# Mutating a nanobody against a Clostridioides difficile sigma factor

Target, a sigma factor from Clostridioides difficile: MDKNKMLKTLVRKAQSGDELAFNDILNVLDKEIKINASIYAKYLEGIFEKDDLIAEAQAGLWKSIMNYKIEIEYVSAYFQKVIKNNILRLVNKSKTQKFTNEILVLNK

Starting nanobody, numbered sequentially rather than by an antibody scheme: QVQLVESGGGLVQAGGSLRLSCAASGSIFEDLPIGWYRQAPGKQREVVATSFPGGDTFYADSVKGRFTISRDNDKNTVDLQMNNLKPEDTADYYCRAAEREPSGKYGFYWGQGTQVTVSS

Structure prediction before any mutation:
Amino acid sequence: MDKNKMLKTLVRKAQSGDELAFNDILNVLDKEIKINASIYAKYLEGIFEKDDLIAEAQAGLWKSIMNYKIEIEYVSAYFQKVIKNNILRLVNKSKTQKFTNEILVLNK
Amino acid sequence: QVQLVESGGGLVQAGGSLRLSCAASGSIFEDLPIGWYRQAPGKQREVVATSFPGGDTFYADSVKGRFTISRDNDKNTVDLQMNNLKPEDTADYYCRAAEREPSGKYGFYWGQGTQVTVSS
Repeated sequence: MDKNKMLKTLVRKAQSGDELAFNDILNVLDKEIKINASIYAKYLEGIFEKDDLIAEAQAGLWKSIMNYKIEIEYVSAYFQKVIKNNILRLVNKSKTQKFTNEILVLNK
Repeated sequence: QVQLVESGGGLVQAGGSLRLSCAASGSIFEDLPIGWYRQAPGKQREVVATSFPGGDTFYADSVKGRFTISRDNDKNTVDLQMNNLKPEDTADYYCRAAEREPSGKYGFYWGQGTQVTVSS
């Protein structure tokens, strides 16, 4: 069974409250989550850790699972976008905080 | 670890309103996705509404416009305001919290439930 068909089945089960199906979706996407987190971890500025990126991607996936009907045809591609976007959001928040801290240091 | 206590169930006539409350303890409340589920006799449990950290919400199509989920971080409660109740809303209502474990998996915690009966 291809990943897209497997994810569609799991998403509908997870929407009904199936706890195993929810964690299975995380497992199916675990490699993509960890690869993106590793790629972007080097841009973290001391406020967030790599696991914070993973957790943010998982939280974003949860919201997307509950709203599944919006992106029905290509679920795998949609979830991969969700992973990247949520990781980038946290990375960008980390960069903003470093910029603020650098201004404070310079004003000493 | 997380403990959930539901309240507010009862008997109500069709068209009436009830407010369910879920009190959570034993974890950091603000970080938990917490939702309401229901199970009618002989039917599969289904999601009704979910409150996510940060204020996002989800509602099942069957309750949109009638039910409102709200979160109170001061009281550690997640409430479900149910308006314009219909006989098909009759069910046991359960609160569920989800907590991210160090392994990266989610654990799930259920309350004992509260019965809602909507009479014609």

All structures and binding outcomes here are computed predictions, not measurements.

Variant 1. Under Pro33 to Asp in CDR1 and Lys105 to Arg in CDR3, the binder's predicted affinity does not move. Asp33 keeps proline's contact with target Trp62 and adds a hydrogen bond, while Arg105 lies against target Asn23 as lysine did. Binder Arg96 and Tyr106 lose contacts, perhaps cancelling any gain. The starting design remains the template.

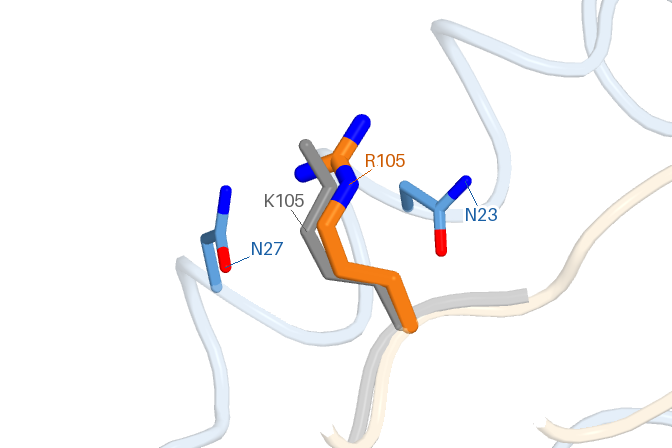
Lys105 to Arg near target Asn23 and Asn27, with the old side chain gray, the new one orange and target residues blue. Throughout, dashed lines are the polar contacts of just the one model drawn; only those that persist from model to model count as bonds in the text.

Variant 2. For Phe58 to Asn in CDR2 and Arg100 to Val in CDR3, the model expects binding to fall sharply. No reliable complex emerges. In the template, Phe58 covers target Met66, while Arg100 forms a salt bridge with target Asp51 and a hydrogen bond with target Gln58. Asparagine is a poor partner for methionine and valine cannot make polar bonds, so either could be responsible.

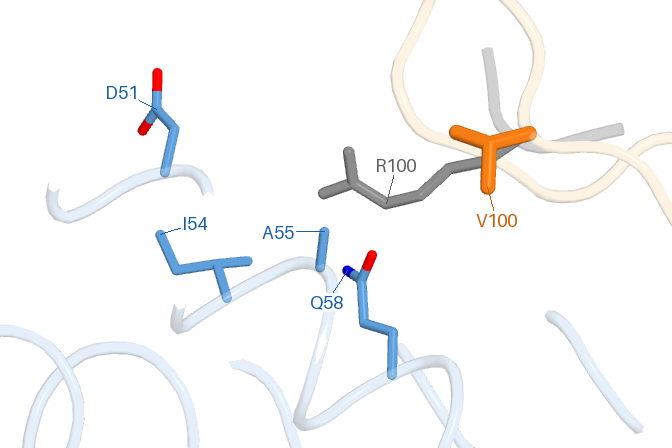
Arg100 to Val, with target Asp51, Ile54, Ala55 and Gln58.

Variant 3. If the binder takes on Pro53 to Tyr and Asp56 to Arg in CDR2, its engagement with the target will likely be severely impaired. Its placement becomes uncertain. Arg56 replaces a salt bridge to target Lys63 with a potentially repulsive charge, and tyrosine adds bulk where proline only grazed that lysine.

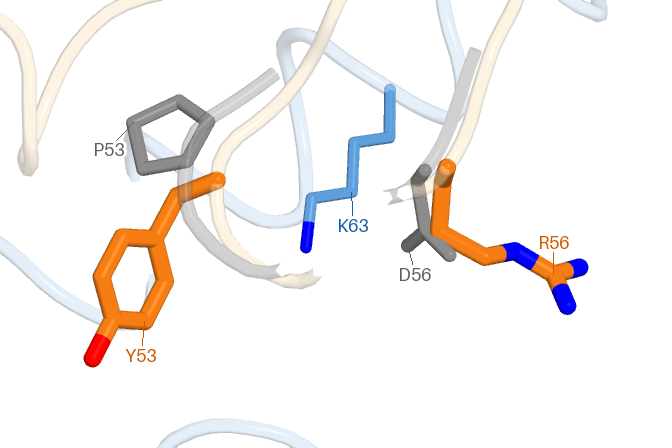
Asp56 to Arg and Pro53 to Tyr near target Lys63, laid onto the template's pose.

Variant 4. Bottom line on Phe58 to Met, Arg100 to Asn and Tyr106 to Ser: much poorer predicted binding. The model cannot settle on a pose. Tyr106, in CDR3, normally nestles among target Phe22, Leu26, Gln58 and Trp62, a space serine is too small to fill. The charge at binder position 100 and the ring at 58 also go, so the cause is unresolved.

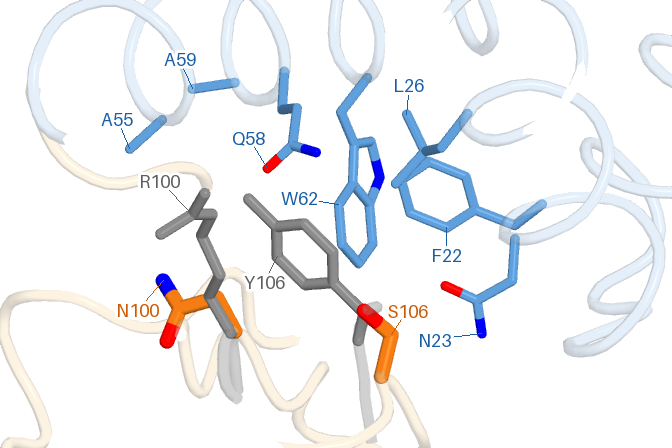
Tyr106 to Ser and Arg100 to Asn near target Phe22, Leu26 and Gln58, laid onto the template's pose.

Variant 5. Ala98 to Met, Glu99 to Lys and Gly107 to Ser in CDR3: predicted binding is up against the template. Alanine touched only target Trp62, whereas the longer, flexible methionine also reaches target Phe22. Lys99 has no lasting contact and Ser107 just brushes target Glu19. Binder Tyr37 and Arg45 pick up target Ser16, though Arg96 and Trp110 lose hydrogen bonds. Filling space between the aromatic rings is a plausible explanation, but Met98 is not tested alone. This variant becomes the template.

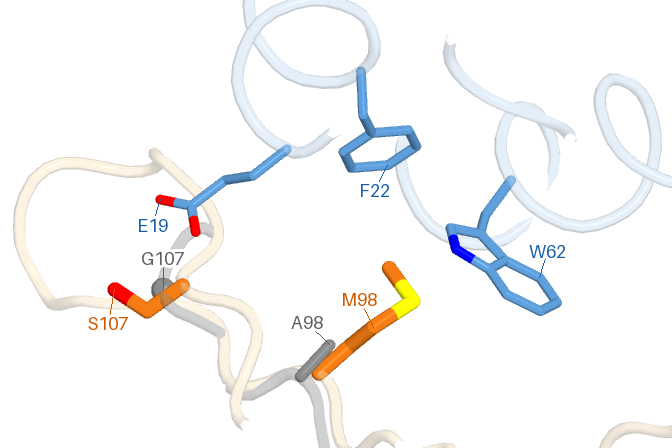
Ala98 to Met and Gly107 to Ser, with target Glu19, Phe22 and Trp62.

Variant 6. Under Thr50 to Ile in CDR2, Arg100 to Phe and Ser107 to Lys, predicted affinity moves steeply downward. No dependable pose is found. Thr50 and Ser107 only skimmed the target, so the missing salt bridge to target Asp51 is the natural suspect, although crowding by the larger replacements is possible.

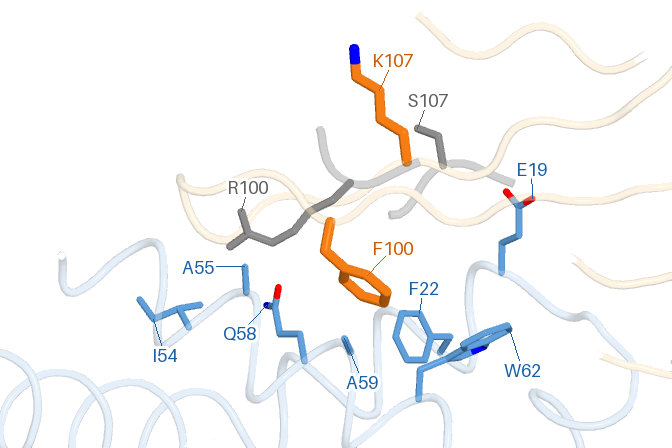
Arg100 to Phe and Ser107 to Lys, with target residues including Glu19, Ala55 and Gln58.

Variant 7. For Tyr106 to Met alone, the model expects binding to fall a long way. Methionine keeps the backbone hydrogen bond to target Asn23 and touches target Phe22 and Trp62, but gives up target Leu26 and Gln58. Binder Arg100 also loses its salt bridge. Hydrophobicity alone seems insufficient here, and the broad ring may help brace the loop.

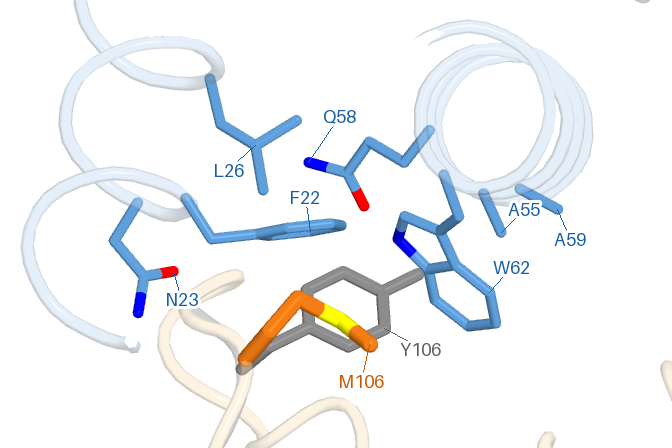
Tyr106 to Met, with target residues including Phe22, Leu26, Gln58 and Trp62.

Variant 8. If the binder takes on Phe108 to Ile in CDR3, its engagement will likely be greatly weakened. The variant has no convincing docked position. Phe108 spreads across target Gly17, Asp18, Glu19 and Phe22, where a loop meets a helix. Shorter, branched isoleucine probably cannot cover that surface as a flat ring does.

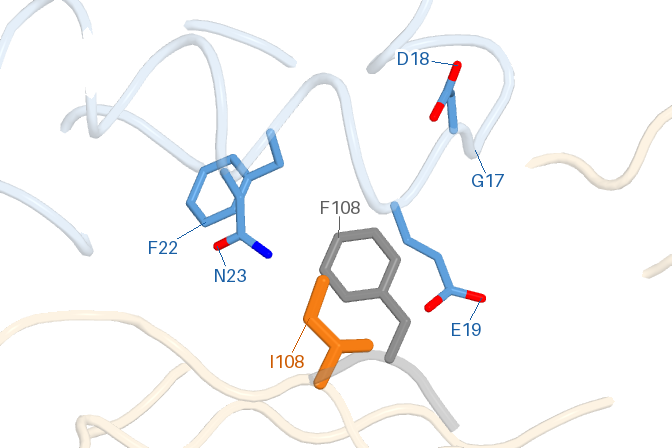
Phe108 to Ile, with target Gly17, Asp18, Glu19, Phe22 and Asn23.

Variant 9. Bottom line on Lys105 to Arg, now by itself: improved predicted binding. In this template lysine scarcely reaches target Asn23, whereas arginine rests against it, probably helped by its broad guanidinium group. The same mutation brought no net gain in variant 1, with a different template and a companion mutation. Arg105 joins the template.

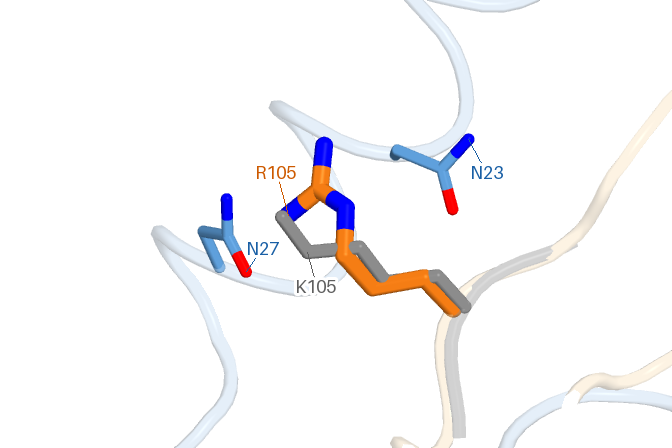
Lys105 to Arg, with target Asn23 and Asn27.

Variant 10. Ile28 to Asn and Pro33 to Asp in CDR1: predicted binding is far above the template's. Pro33 no longer has a stable contact in this background, while Asp33 sits against target Trp62 and hydrogen-bonds to it, as suits a carboxylate near an indole NH. Binder Phe52 gains target Met66, and binder Phe108 gains target Trp62. Position 28 makes no persistent contact either way, but an indirect contribution cannot be excluded. Both mutations enter the template.

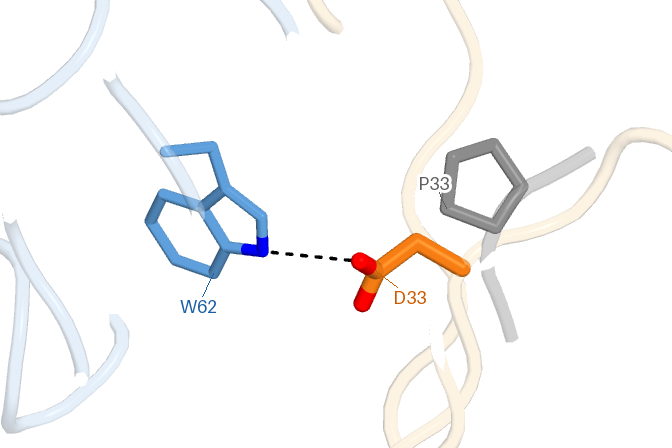
Pro33 to Asp, with target Trp62.

Variant 11. Under Pro53 to Ala and Tyr106 to Thr, predicted affinity drops heavily. The binder cannot be placed with confidence. Pro53 has little contact, though it may shape CDR2. Threonine cannot span target Phe22, Leu26 and Gln58, and variant 7 suggests that losing the tyrosine could suffice.

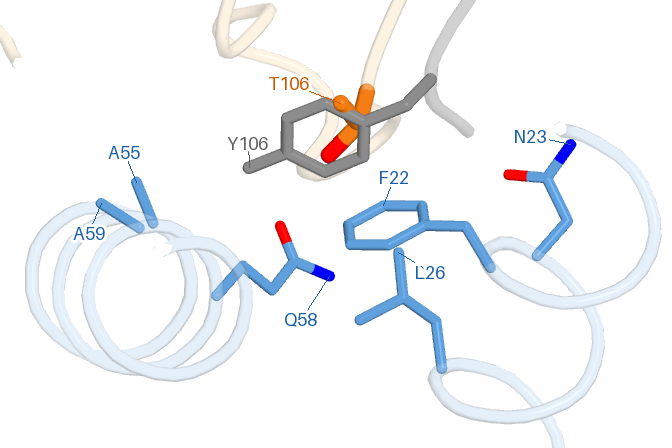
Tyr106 to Thr, with target residues including Phe22, Leu26 and Gln58.

Variant 12. For Phe52 to Gly in CDR2 and Arg100 to Ser, the model expects binding to fall steeply. Phe52 lay across target Trp62, Lys63 and Met66, but glycine only grazes the tryptophan. Ser100 has no stable contact, and binder Asp33 and Asp56 lose their polar bonds. New contacts from binder Gln44, Val47 and Thr50 apparently cannot compensate.

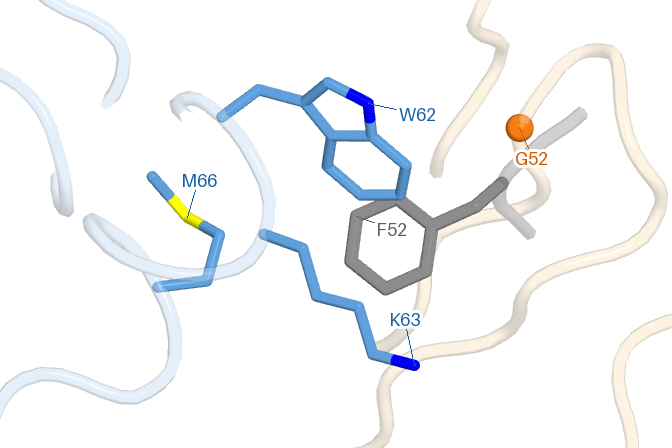
Phe52 to Gly, with target Trp62, Lys63 and Met66.

Variant 13. If the binder takes on Asp33 to Leu and Asp56 to Glu, its engagement will likely be preserved. Glutamate maintains the salt bridge to target Lys63. Leu33 lets go of target Trp62, while framework Val47 gains contact with target Trp62 and Met66, possibly making up the difference. The Asp33 hydrogen bond thus looks dispensable here. The template stays.

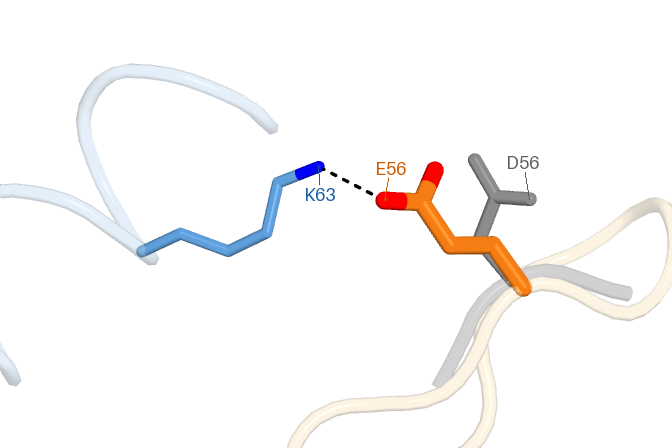
Asp56 to Glu near target Lys63, with the template laid onto the variant's pose.

Variant 14. Bottom line on Asp56 to Ala and Arg105 to Tyr: predicted binding is essentially unaffected. Alanine abandons the salt bridge to target Lys63. Tyrosine still meets target Asn23 and adds contact and a hydrogen bond with target Glu19. Either the changes offset each other or neither matters much. Neither is kept.

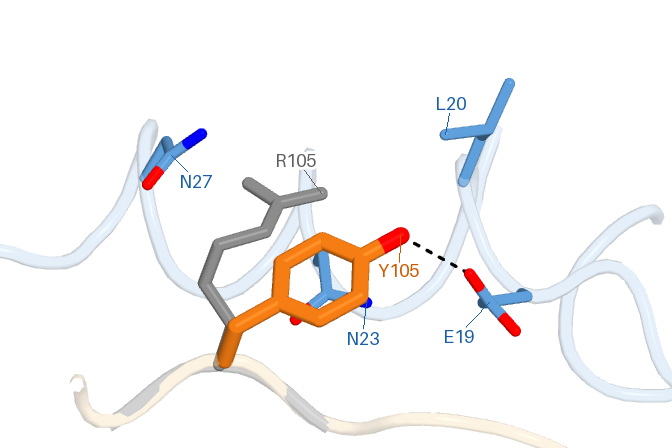
Arg105 to Tyr, with target Glu19, Leu20, Asn23 and Asn27.

Variant 15. Asp33 to Tyr alone: predicted binding is far below the template's. The ring touches target Ala59 and Trp62 but makes no hydrogen bond. Binder Phe52 loses target Met66, and binder Phe108 loses target Trp62. The leucine variant tolerated those same losses, so contacts do not fully explain this result. Tyrosine may simply be too bulky.

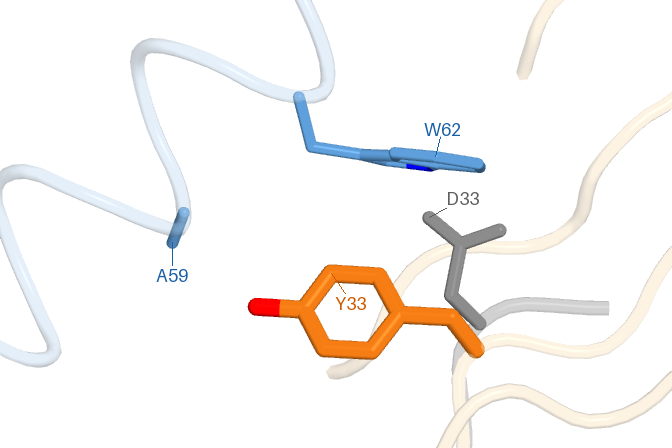
Asp33 to Tyr, with target Ala59 and Trp62.

Variant 16. Under Tyr106 to Gly, predicted affinity moves far downward. The backbone hydrogen bond to target Asn23 survives, but all side-chain packing disappears. As with methionine here, binder Arg100 loses target Asp51 and binder Phe52 loses target Trp62, suggesting that the tyrosine supports the wider interface.

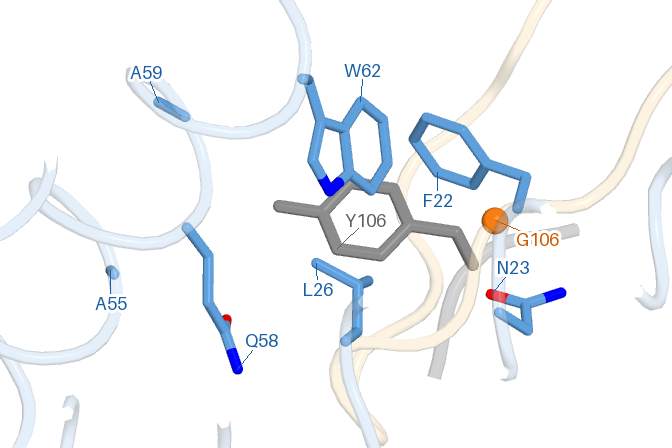
Tyr106 to Gly, with target residues including Phe22, Asn23, Leu26 and Gln58.

Variant 17. For Phe52 to Asn and Phe108 to Ser, the model expects a large fall in binding. Asn52 makes no lasting contact. Ser108 hydrogen-bonds to target Glu19 but relinquishes target Gly17, Phe22 and Trp62. An added polar bond seems a poor trade for the lost aromatic surface.

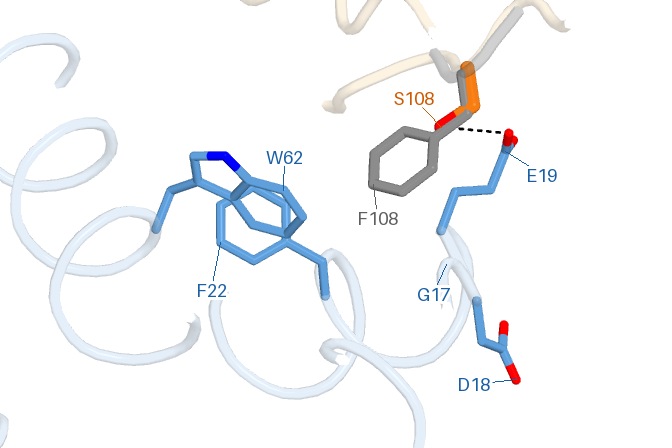
Phe108 to Ser, with target Gly17, Asp18, Glu19, Phe22 and Trp62.

Variant 18. If the binder takes on Arg105 to Thr and Ser107 to Arg, its engagement will likely be much the same. Threonine only brushes target Asn23, and Arg107 stays at the fringe of target Glu19 without forming a salt bridge. Both positions appear tolerant, and the template is unchanged.

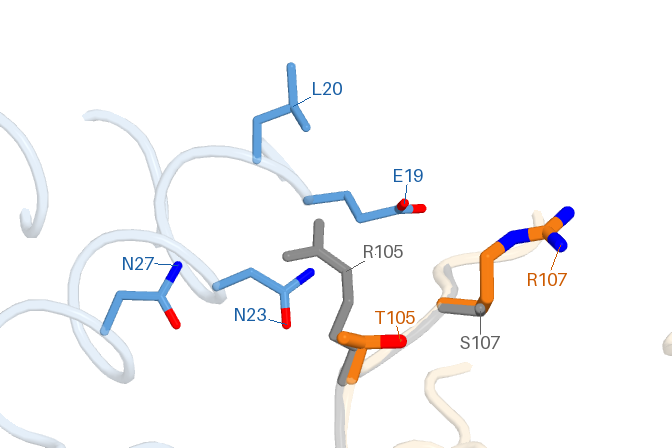
Arg105 to Thr and Ser107 to Arg, with target Glu19, Leu20, Asn23 and Asn27.

Variant 19. Bottom line on Arg100 to Trp, Gly104 to Ser and Tyr106 to Phe: far poorer predicted binding. Trp100 meets target Phe22, Gln58 and Ala59 but cannot pair with target Asp51. Ser104 hydrogen-bonds to target Gln58, while Phe106 loses that residue and the backbone bond to target Asn23. The lost charge may be responsible, but the missing tyrosine hydroxyl could also matter.

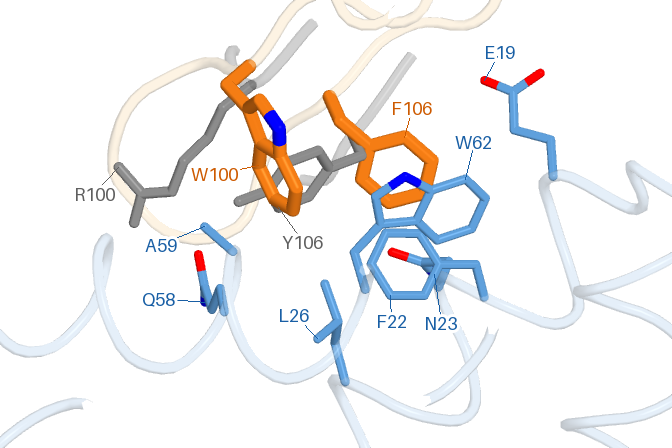
Tyr106 to Phe and Arg100 to Trp, with target residues including Phe22, Asn23 and Gln58.

The best design is variant 10, which is predicted to bind far better than the start, with a confidently modelled interface. It carries Ile28 to Asn, Pro33 to Asp, Ala98 to Met, Glu99 to Lys, Lys105 to Arg and Gly107 to Ser.

Final sequence: QVQLVESGGGLVQAGGSLRLSCAASGSNFEDLDIGWYRQAPGKQREVVATSFPGGDTFYADSVKGRFTISRDNDKNTVDLQMNNLKPEDTADYYCRAMKREPSGRYSFYWGQGTQVTVSS

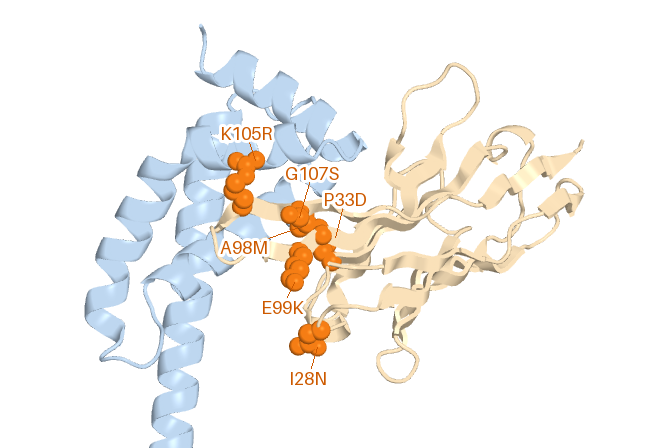
The final complex, with the target pale blue, the binder pale orange and side chains that differ from the start as orange spheres.

The predictions favor a binder that covers the target's helical surface around Phe22, Trp62 and Met66 with large hydrophobic side chains. The firmest evidence is for binder Tyr106 and Phe108, where single replacements fare much worse. They also favor keeping Phe52 and Phe58 over target Met66, and Arg100 paired with target Asp51, although these are only changed alongside other positions.

Near target Trp62, the favored design has a flexible hydrophobic methionine at binder position 98 and a compact aspartate at 33, where leucine also appears acceptable. Arginine is preferred to lysine at 105, but 105 and 107 allow variety, as does 56 with aspartate, glutamate or alanine. The predictions argue against removing the central rings, neutralizing position 100, placing tyrosine at 33, or combining bulk at 53 with a positive charge facing target Lys63.